The target was the histidine kinase-related domain of Arabidopsis phytochrome C (UniProt P14714), a red/far-red photoreceptor. The site centered on a short helix, its flanking loops and a nearby strand.

Target sequence: YLRHEVKDPEKAISFLQDLLHSSGLSEDQKRLLRTSVLCREQLAKVISDSDIEGIEEGYVELDCSEFGLQESLEAVVKQVMELSIERKVQISCDYPQEVSSMRLYGDNLRLQQILSETLLSSIRFTPALRGLCVSFKVIARIEAIGKRMKRVELEFRIIHPAPGLPEDLVREMFQPLRKGTSREGLGLHITQKLVKLMERGTLRYLRESEMSAFVILTEFPLI

Starting antibody Fv, heavy and light chains: VH: QVQLVQSGAEVKKPGASVKVSCKASGYNFTSFGIHWVRQAPGQGLEWMGWISPYSGITNYAQKVQGRVTMTADTSTSTAYMDLRSLRSDDTAVYYCARSDYYRGMDVWGQGTTVTVSS VL: DIVMTQTPLSLSVTPGQPASISCKSSQSLLHSEGNTYLYWYLQKPGQPPQLLIYQVSNRFSGVPDRFSGSGSGTDFTLKISRVEAEDVGIYYCMQGTEWPYTFGQGTKVEIK

Numbering is sequential along each chain; binder residues are marked heavy or light. All structures, and every gain, loss or tie, were computational estimates rather than measurements.

## Design 1

Once heavy p.Ser55Ile + p.Ser99Thr were introduced, predicted binding became far weaker than at the start. The serines had hydrogen-bonded to target Asp168 and Glu167, respectively, and the variant had no reliable pose. Branched side chains may have crowded these acids, but neither mutation could be blamed individually.

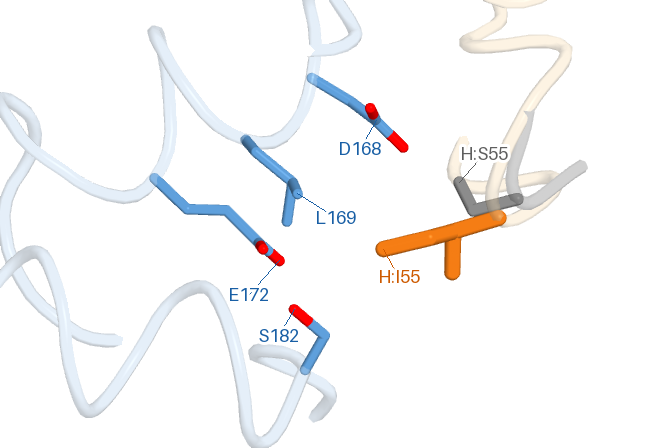
Heavy p.Ser55Ile near target Asp168, Leu169 and Glu172, with the old side chain gray, the new orange and target residues blue. Only one of the repeated predictions is pictured each time, with dashes for its possible hydrogen bonds; some don't hold up in repeat predictions, and the text doesn't count them.

## Design 2

Heavy p.Ser52Arg was predicted to be highly unfavorable for binding. Serine had rested against target Asp168 and hydrogen-bonded to it; with arginine, the complex could not be modelled confidently. Despite its complementary charge, arginine was probably too large.

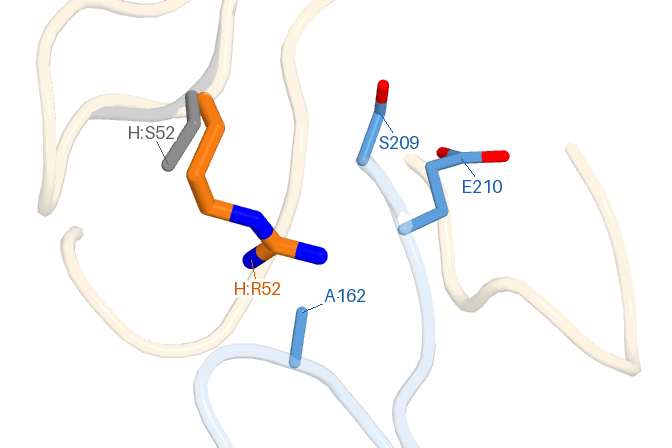
Heavy p.Ser52Arg, with the old binder overlaid on the new pose, near target Ala162, Ser209 and Glu210.

## Design 3

Against the working design, still the starting Fv, heavy p.Asn28Val lost slightly on predicted affinity. Asparagine had touched target Pro163, whereas valine found no lasting partner. Contacts also shifted elsewhere, including the loss of heavy Tyr101 packing against target Phe174, so the small cost may not have been purely local.

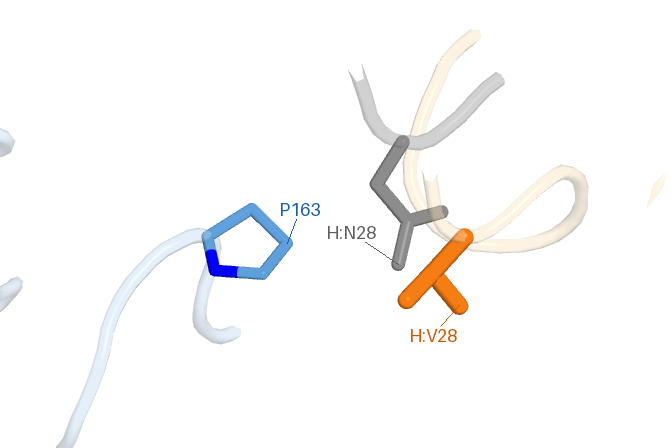
Heavy p.Asn28Val beside target Pro163.

## Design 4

With heavy p.Ser99Gly introduced, the Fv became a much weaker predicted binder. The hydroxyl that had bonded to target Glu167 was gone, and no dependable pose emerged. That carboxylate plausibly needed a small hydrogen-bond donor here, although added loop flexibility could also have contributed.

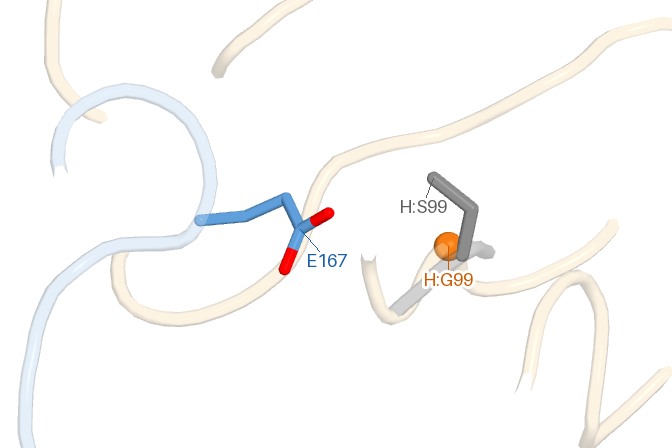
Heavy p.Ser99Gly beside target Glu167.

## Design 5

Heavy p.Gly33Ser was strongly unfavorable for computed binding. Glycine had hydrogen-bonded to target Glu167 through its backbone; serine left the binding mode uncertain. Because serine retains those backbone groups, crowding or altered loop shape seemed the likely cause.

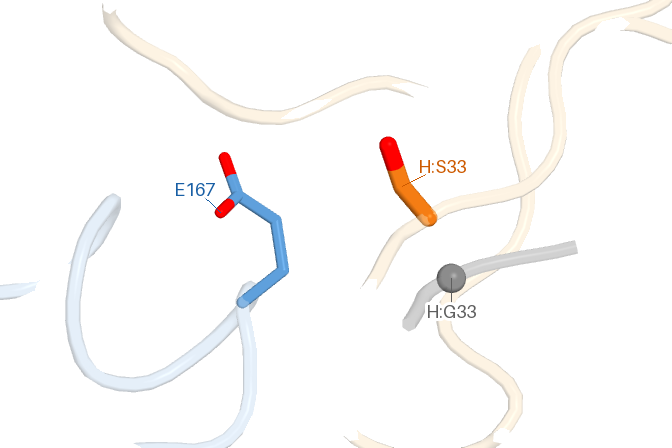
Heavy p.Gly33Ser beside target Glu167.

## Design 6

Heavy p.Asn28Thr beat the working design on predicted affinity and was carried forward. Threonine kept asparagine's contact with target Pro163, while the bond from heavy Gly33 to target Glu167 disappeared. Similarly shaped valine had fared slightly worse than asparagine, suggesting that the hydroxyl helped, but the contacts did not explain the gain.

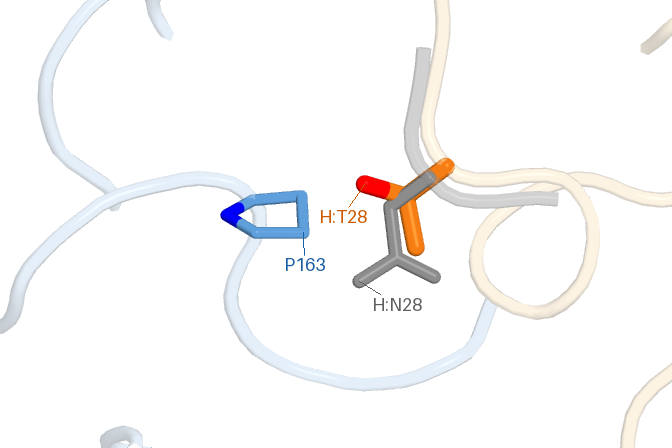
Heavy p.Asn28Thr beside target Pro163.

## Design 7

Once heavy p.Ile57Trp + p.Tyr101Phe were introduced, expected binding became far weaker. Isoleucine had only grazed target Glu172 and Gly180, while tyrosine had lain against target Val170, Arg171, Phe174 and Gln175, hydrogen-bonding to the last. No trustworthy pose remained. Added bulk, the missing hydroxyl or both could have been responsible.

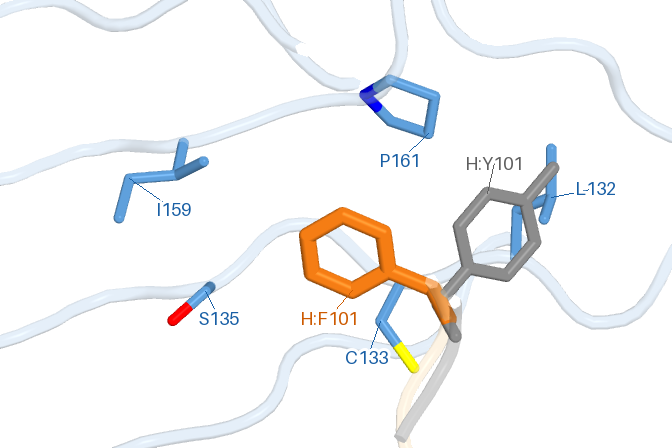
Heavy p.Tyr101Phe, with the old binder overlaid on the new pose, near target Leu132, Ile159 and Pro161.

## Design 8

Heavy p.Trp50Gln + light p.Ser32Glu were unfavorable for modelled binding. Tryptophan had bonded to target Glu167 and covered target Asp168 and Arg171; glutamine made no persistent contact. Light position 32 exchanged a backbone hydrogen bond to target Lys196 for a salt bridge with target Lys193. Heavy Ser99 also lost its bond to target Glu167. Losses along the helix may have outweighed the new charge pair, though the mutations were not separated.

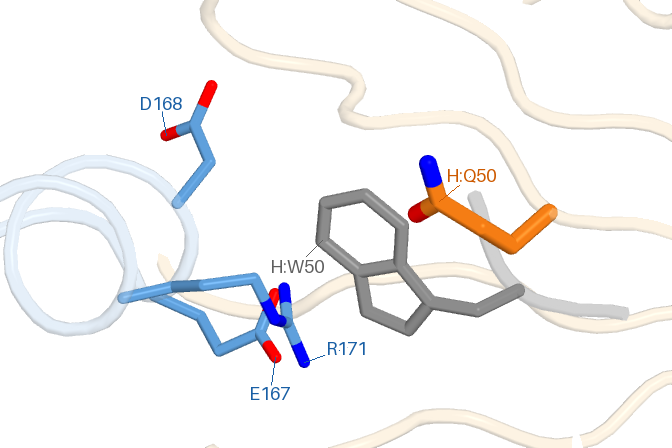
Heavy p.Trp50Gln near target Glu167, Asp168 and Arg171.

## Design 9

Against the working design, heavy p.Phe32Tyr + p.Ile57Asn won on predicted affinity, and both were kept. Tyrosine preserved phenylalanine's packing against target Arg207. Asparagine replaced isoleucine's glancing contacts with a hydrogen bond to target Asp168, while heavy Ser52 lost its own bond to that acid. A compact amide plausibly suited this acidic patch, but the credit belonged to the pair.

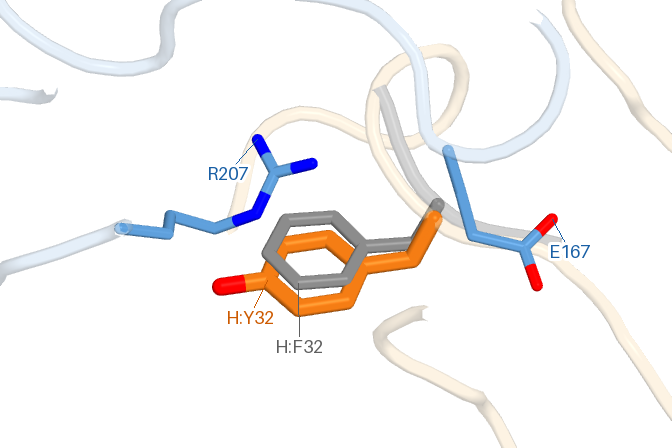
Heavy p.Phe32Tyr near target Glu167 and Arg207.

## Design 10

With heavy p.Tyr101Phe introduced alone, predicted binding became far weaker. Tyrosine had packed along target Val170, Arg171 and Phe174 and bonded to target Gln175; the phenylalanine variant could not be placed reliably. Only the hydroxyl differed, suggesting that it anchored the ring. This mutation could therefore have sufficed to sink design 7.

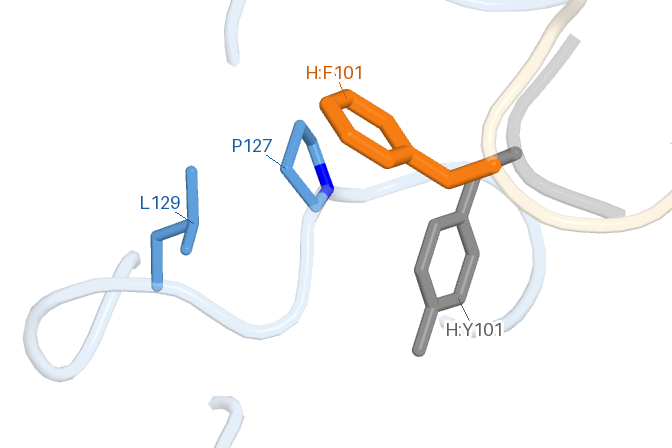
Heavy p.Tyr101Phe, with the old binder overlaid on the new pose, near target Pro127 and Leu129.

## Design 11

Heavy p.Asn57Tyr was computed to be highly unfavorable for binding. The hydrogen bond to target Asp168 gave way to one with the backbone of target Gly180. Some earlier contacts returned, but heavy Tyr54 lost its packing against target Leu169, as did light His31 against target Gln175. The larger ring may have shifted how the Fv sat.

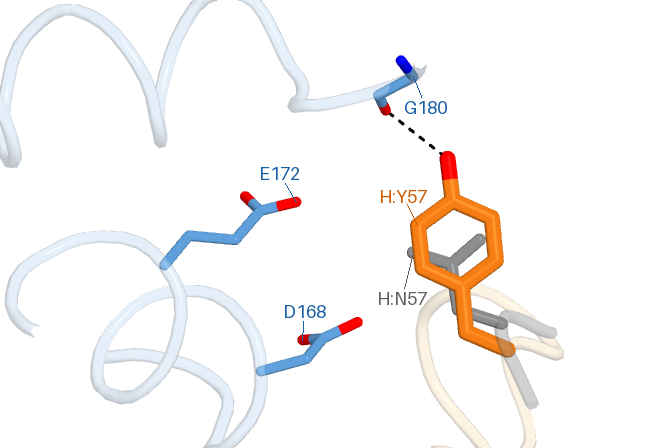
Heavy p.Asn57Tyr near target Asp168, Glu172 and Gly180.

## Design 12

Light p.Gln55Glu surpassed the working design in predicted affinity and was retained. Glutamine had lacked a stable target partner, whereas glutamate formed a salt bridge with target Arg204. Heavy Tyr102 also gained packing against that arginine. With size nearly unchanged, charge complementarity was the likely explanation.

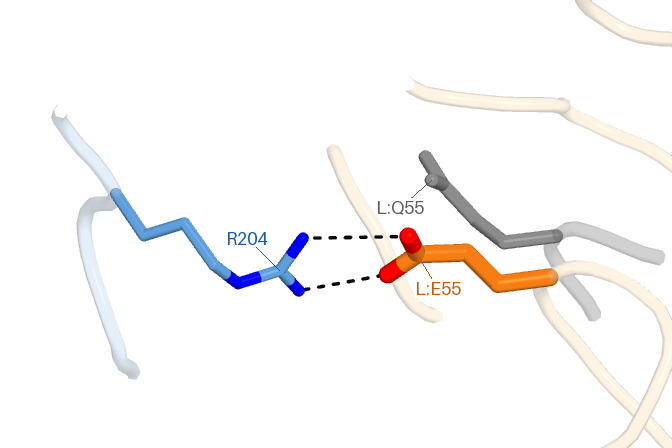
Light p.Gln55Glu beside target Arg204.

## Design 13

Once heavy p.Thr28Phe + p.Arg103Trp were introduced, predicted binding became neither clearly tighter nor weaker, and neither was kept. Phenylalanine, like threonine, touched target Pro163. Arginine had bonded to the backbone of target Arg207 and paired with target Glu208; tryptophan instead leaned on target Arg207. Packing may have compensated for the polar bonds, or the mutations may have offset each other.

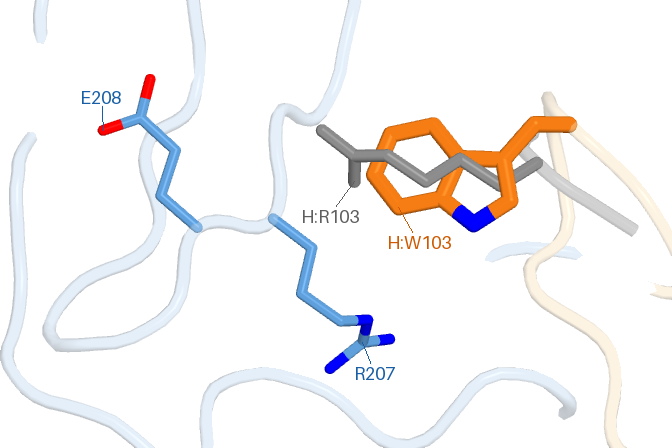
Heavy p.Arg103Trp near target Arg207 and Glu208.

## Design 14

Heavy p.Asp100Arg was strongly unfavorable for predicted binding. Aspartate had formed a salt bridge with target Arg207, and reversing the charge left no convincing pose. Repulsion between the arginines was a likely cause, perhaps compounded by bulk.

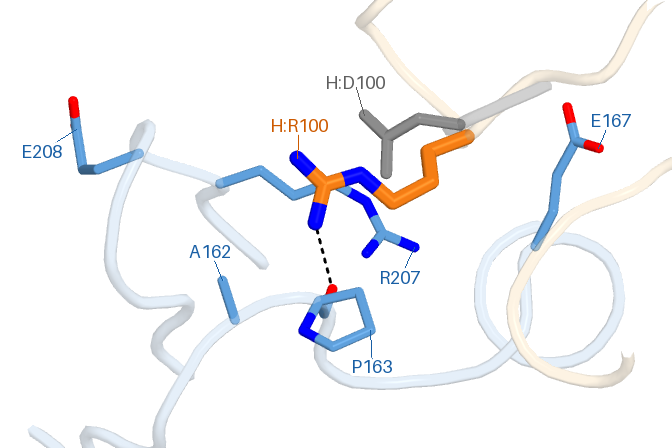
Heavy p.Asp100Arg, with the old binder overlaid on the new pose, near target Glu167, Arg207 and Glu208.

## The best design and the target's preferences

Design 12 ranked highest, far above the start in predicted binding, and its modelled interface was confident. It carried heavy p.Asn28Thr + p.Phe32Tyr + p.Ile57Asn and light p.Gln55Glu.

Final sequence: VH: QVQLVQSGAEVKKPGASVKVSCKASGYTFTSYGIHWVRQAPGQGLEWMGWISPYSGNTNYAQKVQGRVTMTADTSTSTAYMDLRSLRSDDTAVYYCARSDYYRGMDVWGQGTTVTVSS VL: DIVMTQTPLSLSVTPGQPASISCKSSQSLLHSEGNTYLYWYLQKPGQPPQLLIYEVSNRFSGVPDRFSGSGSGTDFTLKISRVEAEDVGIYYCMQGTEWPYTFGQGTKVEIK

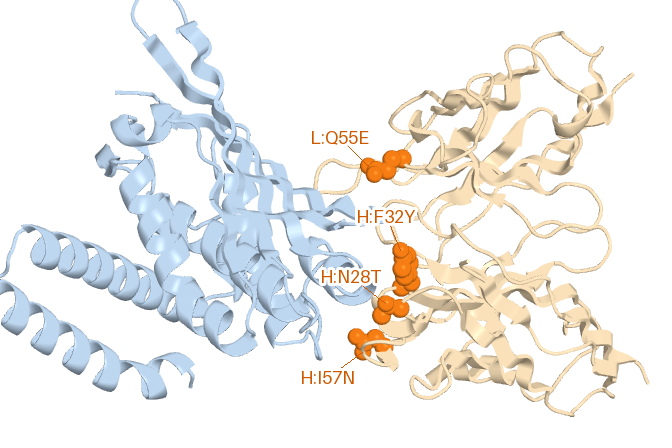
The final complex, with the target pale blue, the binder pale orange and side chains differing from the start as orange spheres.

Around target Glu167 and Asp168, the predictions favored compact hydrogen-bond donors at heavy Ser52, Asn57 and Ser99, and no side chain at heavy Gly33. Heavy Trp50 and Ser55 belonged to the same network, though each was changed only in a pair. Heavy Tyr101 appeared to need its hydroxyl for target Gln175 while its ring covered the helix.

Along the strand, the predictions favored acids: heavy Asp100 opposite target Arg207, and light Glu55 opposite target Arg204. Heavy position 28, beside target Pro163, was more forgiving, with threonine preferred to asparagine or valine. The changes to avoid were added bulk around the acidic pair, removal of the hydroxyls at heavy positions 99 and 101, and arginine at heavy position 100.